The target is a HIT domain-containing protein from Actinomycetota, and the sequence shown may be just one domain of it. The binder is a nanobody.

Target sequence: MDEHWRVAHAFGTALPGWLVLLPRRHVTAIADLTDAEAVGLGVWQVRLSRALHRVTGCAKTYVAQFAEAPGFGHVHFHVIPRAVDLAAESRGPSIFGLLDAAHEVPVAERDALAGRLAAYLAE

Starting nanobody: QVQLVESGGGVVQPGRSLRLSCAASGFTFSTNNIGWYRQAPGKQRELVARILGFFDITNYADSVKGRFTISRDNSKNTMYLQMNSLKPEDTAVYYCAAMVFVSSGGFEGHWGQGTQVTVSS

Modelled complex:
């Protein structure tokens, strides 16, 4: 993390390694990001994608931002590892179906994965 | 405050149809993952159908494909489940649910109270 950005493994997802990249400042539109924040955004998206490739063996990452929740449109970027064997019907935008009220990655697995990513990013 | 209220459940004969409604307040269906789940006695809750908010992509459980249709009316902030060709195996309490982003870095599931659907002769 740095002075402008923080990263969390998302909760409420069934997909291990689903990351959320958040500005530390309360921002509700990408247009309101400062230039310094924008530079960090670009760097972090690439660094997180590299870490996910190394740690999870994913084929690629998806990056997306919408933040349209009424009244709480806090900017957040998804960085999502697309596994080599992810079912074809779950690829692309359909991967958001893994945000599921009934199923999520256990806390212990989520924390272990976050620790491996943090170790990689510290190198 | 997020609230979800289901309606439209009832008792019907096999082969008939029902339409469930879920009215939402405290958030907007158009931007969130929303869906229907069901729980039969002695079983775990299972996904029936879902809409991925921004994409208008629908997912269905294999057991209901071709028979059930999920839809929404954004002007009424209401989600629907059209259930055709009902079978006794569809008997369950049906819940609507939504995933709402939380600024701590994740998504929280919100559930309605449920509506009973019973399919029996």
């Amino acid at each position: 993390m740095d002075e402008h950005w923080r990263v969390a493994h998302a909760f409420g997802t069934a997909l291990p390694g689903w990351l959320v990249l958040l500005p530390r400042r309360h921002v509700t539109a990408i247009a309101d990001l400062t230039d310094a924040e924008a530079v960090g955004l670009g760097v972090w998206q690439v660094r997180l994608s590299r870490a996910l490739h190394r740690v999870t063996g994913c084929a690629k990452t998806y990056v997306a931002q919408f933040a349209e929740a009424p009244g709480f449109g806090h900017v957040h970027f998804h960085v999502i590892p697309r596994a080599v064997d992810l079912a074809a019907e779950s690829r692309g935008p359909s991967i958001f179906g893994l945000l599921d009220a009934a199923h999520e990655v256990p806390v212990a697995e989520r924390d272990a994965l976050a620790g491996r990513l943090a170790a990689y990013l510290a190198e | 405050q997020v609230q979800l209220v289901e309606s439209g459940g009832g008792v019907v004969q096999p082969g008939r149809s029902l339409r469930l409604s879920c009215a939402a307040s405290g958030f907007t269906f158009s931007t969130n993952n929303i869906g229907w789940y069901r729980q039969a006695p002695g079983k775990q809750r299972e996904l029936v159908a879902r809409i991925l908010g921004f994409f208008d992509i629908t997912n269905y459980a294999d057991s209901v494909k071709g028979r059930f249709t999920i839809s929404r009316d954004n002007s009424k902030n209401t989600m629907y489940l059209q259930m055709n060709s009902l079978k006794p195996e569809d008997t369950a309490v049906y819940y609507c649910a939504a995933m709402v982003f939380v600024s701590s870095g994740g998504f929280e599931g919100h559930w309605g109270q449920g509506t009973q659907v019973t399919v029996s002769s």

The site includes the target's loop around F11, strand residues A8, V20 and L22, loop residues between F66 and H76, and a helix-and-loop stretch from P93 to A102. Numbering is sequential along each chain and follows no antibody scheme.

All structures and binding effects here are computed, with nothing measured by experiment. Each round edits the template, meaning the best nanobody so far.

## Round 1: M99→W

The binder's M99, in CDR3, lies against target G12, L99, D100 and A101. What does tryptophan do here?

Result: Predicted binding is weaker, and M99 stays. The variant cannot be placed reliably, but a rigid double ring may fit less easily than flexible methionine.

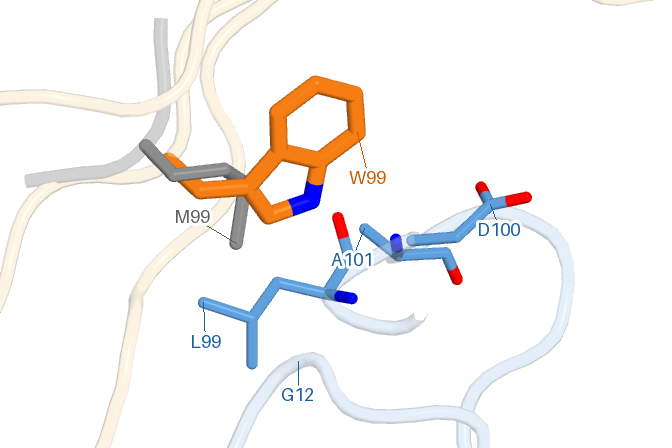
M99→W beside target G12, L99, D100 and A101, with the old side chain gray, the new one orange and target residues blue. In every panel, a dashed line is a polar contact in that particular model; the description keeps to bonds found in a majority of the models.

## Round 2: R50→T

In CDR2, R50 touches target G97, hydrogen-bonds to its backbone and forms a salt bridge with target D100. How does threonine compare?

Result: The predicted effect is negative, so the template holds. No dependable pose emerges. Short, neutral threonine cannot form the salt bridge, which is a plausible cause.

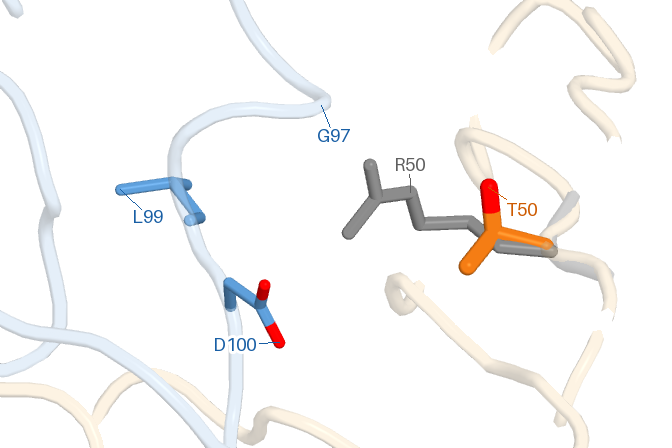
R50→T laid onto the template's pose, near target G97, L99 and D100.

## Round 3: R50→A

What if the same arginine, with its links to target G97 and D100, becomes alanine?

Result: Predicted binding is again weaker, and R50 remains. The pose is uncertain, but a methyl group offers neither charge nor reach, suggesting the same shortcoming as threonine.

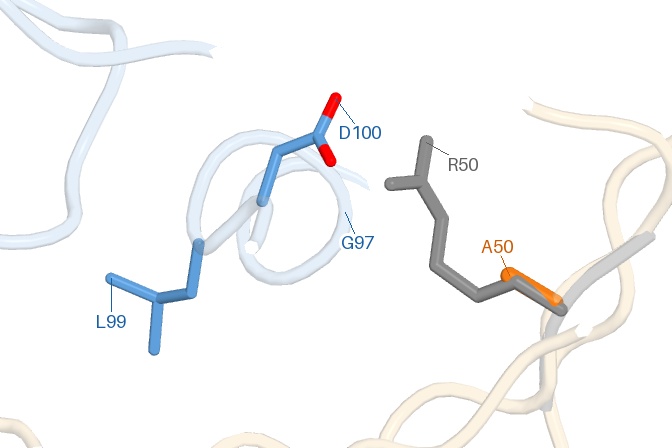
R50→A laid onto the template's pose, near target G97, L99 and D100.

## Round 4: L52→I

L52 in CDR2 rests against the target's helical S94, F96 and G97. Does switching to its isomer matter?

Result: Predicted binding is stronger, and I52 enters the template. It meets the same residues, so the contacts do not explain the gain. Branching nearer the backbone may suit this surface.

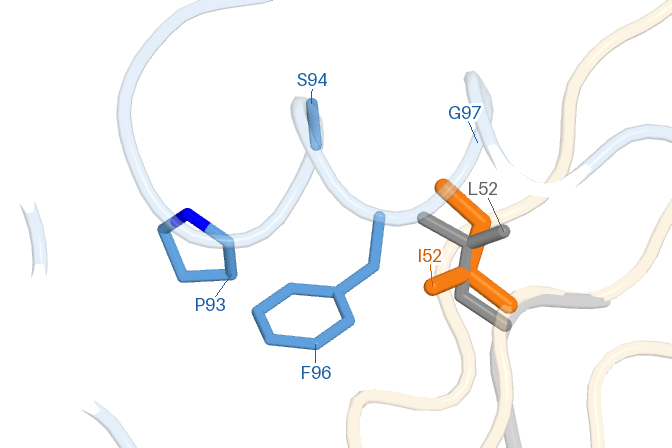
L52→I beside target P93, S94, F96 and G97.

## Round 5: R50→E and I57→L

Within CDR2, R50 touches target G97 and pairs with target D100, while I57 touches target P93. How do glutamate and leucine fare in their places?

Result: The predicted effect is strongly negative, and neither edit is kept. The complex cannot be modelled with confidence. Glutamate might repel target D100, although its share cannot be separated from leucine's.

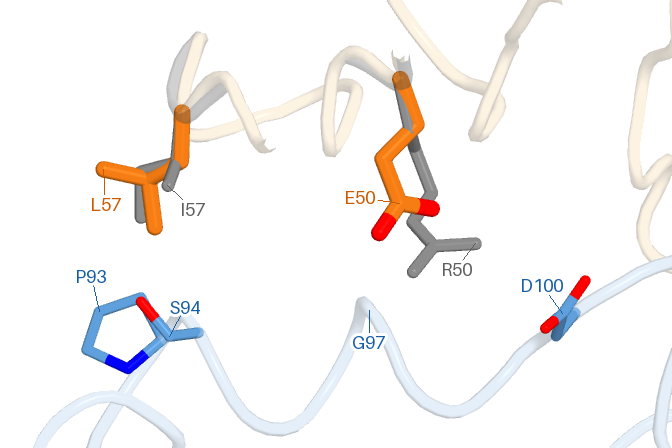
R50→E and I57→L laid onto the template's pose, near target P93, S94, G97 and D100.

## Round 6: F54→L

The ring of F54, in CDR2, contacts target F66. What follows when leucine replaces it?

Result: The predicted effect is positive, and L54 is carried forward. It keeps target F66 and also reaches target F96. A smaller hydrophobic side chain may settle more easily against both rings.

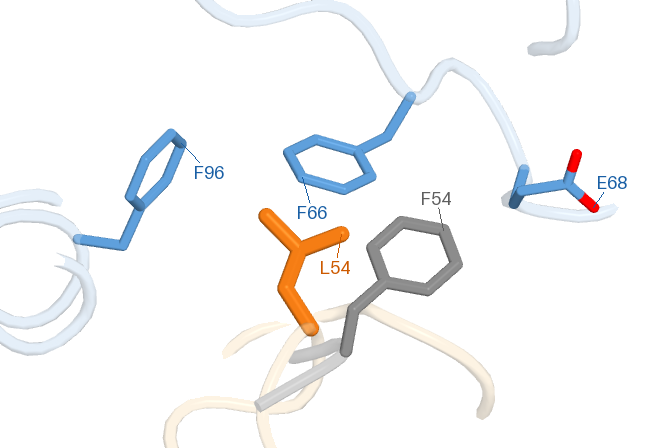
F54→L beside target F66, E68 and F96.

## Round 7: F107→Y

F107 in CDR3 shares a backbone-to-backbone hydrogen bond with target F11 and touches target H78 and L99. What does adding a hydroxyl do?

Result: Predicted binding is about the same, so the template keeps F107. Tyrosine repeats these contacts, probably because the ring is retained and the hydrogen bond uses only the backbone.

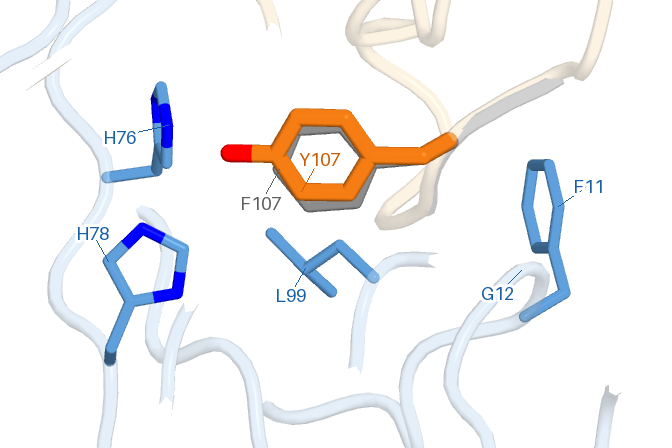
F107→Y beside target F11, G12, H76, H78 and L99.

## Round 8: T28→R

T28 in CDR1 only grazes target P70. Does a long, charged arginine change the picture?

Result: The predicted effect is roughly neutral, and T28 stays. Arginine finds no lasting partner, although binder R50 picks up a hydrogen bond to the backbone of target G97. Position 28 appears peripheral.

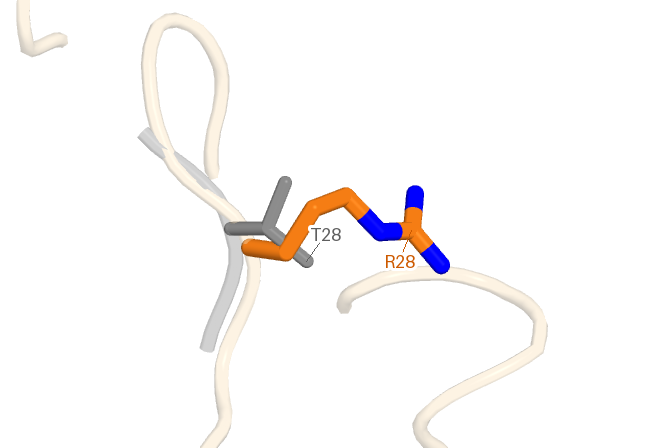
T28→R, with no target residue near enough to draw.

## Round 9: S30→L and L54→W

S30 in CDR1 touches target P70, and L54 in CDR2 meets target F66 and F96. What happens when both side chains grow?

Result: Predicted binding is far weaker, and the template is unchanged. There is no trustworthy pose to inspect. Crowding by tryptophan would fit the preference for leucine over phenylalanine at 54, but either edit could be responsible.

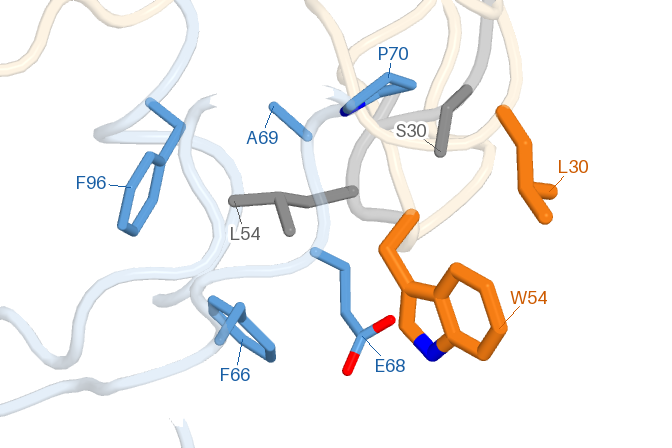
S30→L and L54→W beside target F66, E68, A69, P70 and F96.

## Round 10: F101→Q

In CDR3, F101 leans on target H76. How does flexible, polar glutamine compare?

Result: Predicted binding strengthens, and Q101 joins the template. It touches target F72, while binder S104 takes over target H76 and binder G105 gains a backbone-to-backbone hydrogen bond with target F11. Binder V100 loses target F72, and binder S103 and S104 lose their backbone hydrogen bonds to target R6. The benefit may come from the loop resettling once the ring is gone.

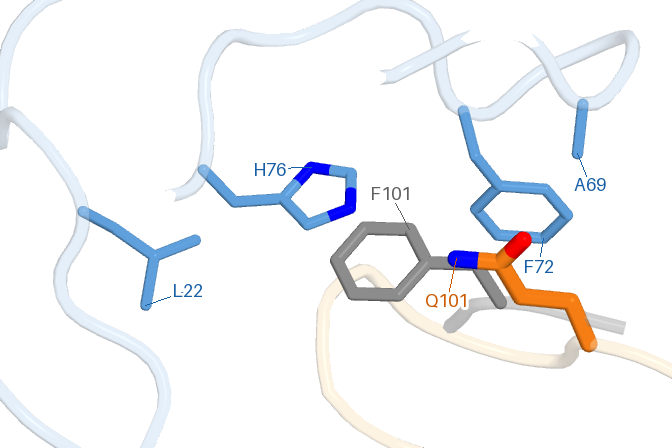
F101→Q beside target L22, A69, F72 and H76.

## Round 11: V102→H and G106→A

In CDR3, V102 rests on target F11 and G106 just brushes it. What do histidine and alanine do together?

Result: The pair has a large negative predicted effect and is dropped. Binder H102 skims target F72, and binder A106 meets target F11. Binder Y37 and Q101 gain contact with target D100 and A69, respectively, but binder S104 and G105 lose the links they made in round 10. The loop seems to shift unfavorably, though neither edit can be singled out.

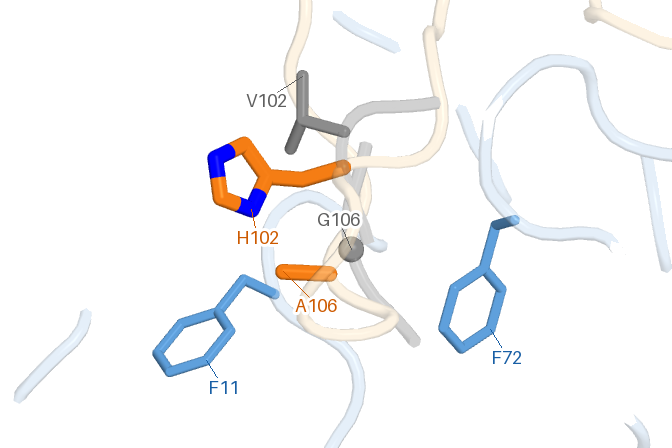
V102→H and G106→A beside target F11 and F72.

## Round 12: R50→L

R50 in CDR2 still touches target G97 and forms its salt bridge with target D100. How does hydrophobic leucine fare?

Result: Predicted binding is much weaker, so R50 stays. Leucine keeps the contact with target G97 but loses the salt bridge, pointing to charge pairing as arginine's main contribution.

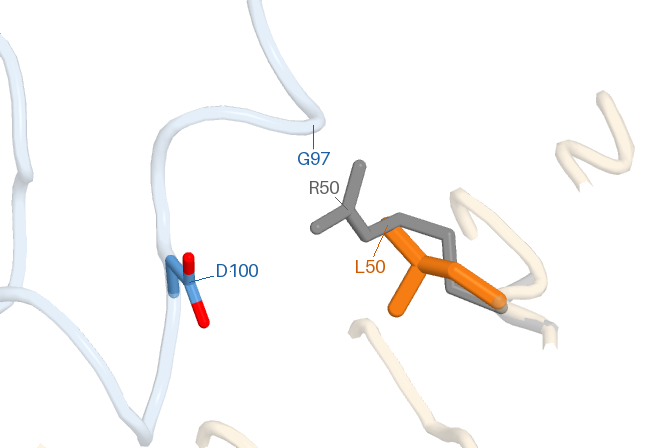
R50→L beside target G97 and D100.

## Round 13: F55→R

F55 in CDR2 sits against target F66, P93 and F96. What is the effect of arginine here?

Result: The predicted effect is strongly negative, and F55 is retained. The variant's placement is unresolved. Burying a charge in this nonpolar patch is probably costly.

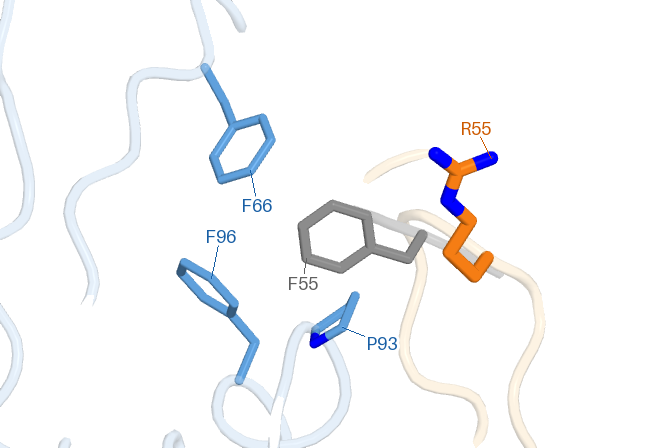
F55→R beside target F66, P93 and F96.

## Round 14: N33→E

N33 in CDR1 hydrogen-bonds to the backbone of target F96 and L99. What happens with glutamate?

Result: Far weaker predicted binding leaves N33 in place. No reliable pose is found. Asparagine can donate hydrogen bonds to backbone carbonyls, whereas the longer, charged glutamate cannot, which may account for the loss.

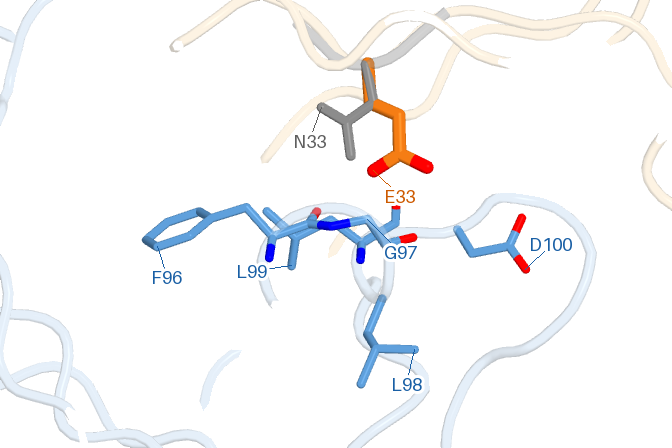
N33→E laid onto the template's pose, near target F96, G97, L98, L99 and D100.

## Round 15: G105→L and F107→Y

In CDR3, G105 and F107 both hydrogen-bond with target F11, backbone to backbone, and F107 also touches target L99. How do leucine and tyrosine compare?

Result: Predicted binding is stronger, and both edits enter the template. L105 keeps its hydrogen bond and adds side-chain contact with target A8, F11 and V20, while Y107 preserves phenylalanine's contacts. Since F107→Y alone is neutral on an earlier template, leucine covering this hydrophobic patch is the likelier cause.

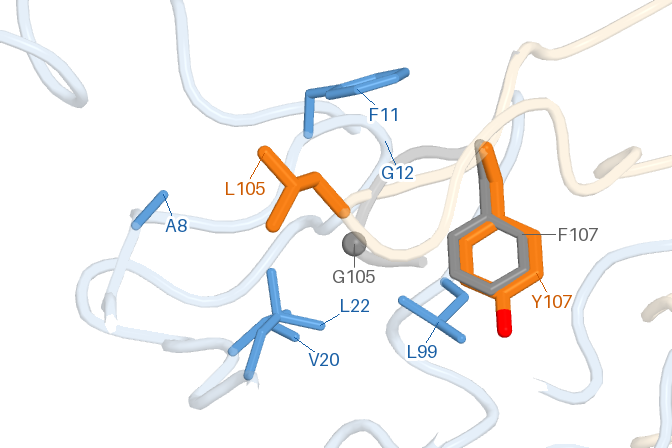
G105→L and F107→Y beside target A8, F11, G12, V20, L22 and L99.

## Round 16: V102→Y

V102 in CDR3 lies against target F11. What does an aromatic side chain do there?

Result: The predicted effect is negative, and V102 remains. Tyrosine also touches target F11, so the contacts leave the decline unexplained. Its bulk may suit the loop less well.

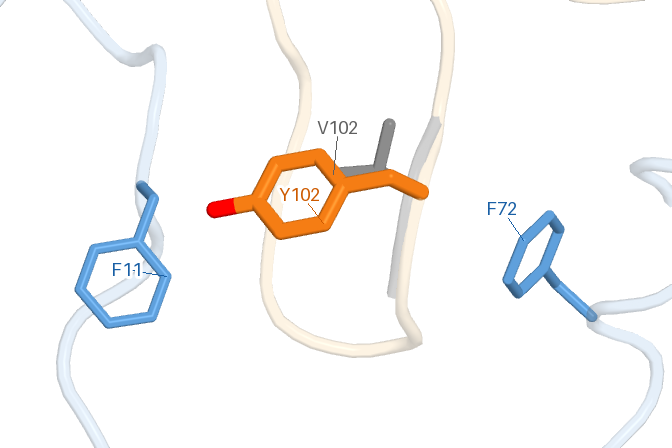
V102→Y beside target F11 and F72.

## Round 17: N33→Y and Y107→V

N33 in CDR1 hydrogen-bonds to the backbone of target F96 and L99. Y107 in CDR3 touches target L99 and shares a backbone hydrogen bond with target F11. What if position 33 gains a ring and 107 loses one?

Result: Predicted binding is far weaker, and both edits are discarded. The pose is too uncertain to interpret. Tyrosine may disrupt asparagine's hydrogen bonds and valine may cover less surface, but their effects are not separated.

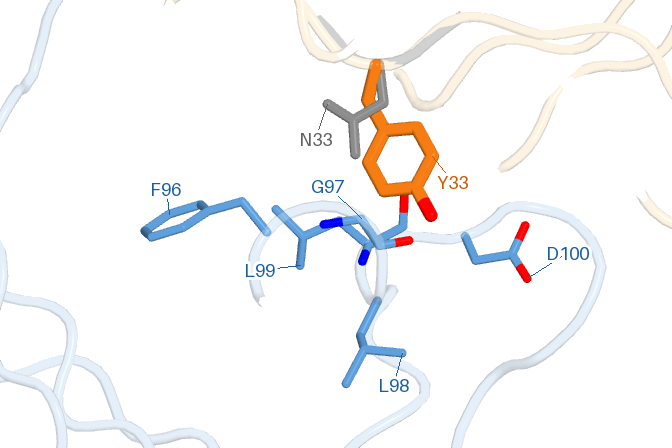
N33→Y laid onto the template's pose, near target F96, G97, L98, L99 and D100.

## The design and its interface

The best design overall comes from round 15 and carries L52→I, F54→L, F101→Q, G105→L and F107→Y. Its predicted binding is far stronger than the starting nanobody's, and its interface is modelled with confidence.

Final nanobody: QVQLVESGGGVVQPGRSLRLSCAASGFTFSTNNIGWYRQAPGKQRELVARIIGLFDITNYADSVKGRFTISRDNSKNTMYLQMNSLKPEDTAVYYCAAMVQVSSLGYEGHWGQGTQVTVSS

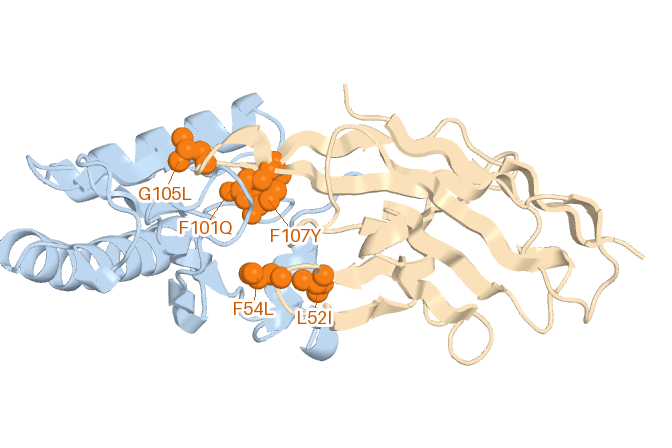
The whole final complex, with the target pale blue, the binder pale orange and side chains that differ from the start as orange spheres.

The predictions favor a binder with well-matched polar anchors: R50 for the salt bridge with target D100, and N33 for the backbone of target F96 and L99. Nearby, they favor hydrophobic I52, L54 and F55 over the surface formed by target F66 and the helix around F96. Framework Y37 and W111 also contact the target, though no round tests them.

In CDR3, the predictions favor flexible M99, glutamine over phenylalanine at 101, compact V102 and, probably, leucine at 105 against target A8, F11 and V20. Either phenylalanine or tyrosine serves at 107, and the backbones of 105 and 107 pair with target F11. They argue against removing the positive charge at binder position 50, placing glutamate at 33 or arginine at 55, and putting large rings at 99 or 102.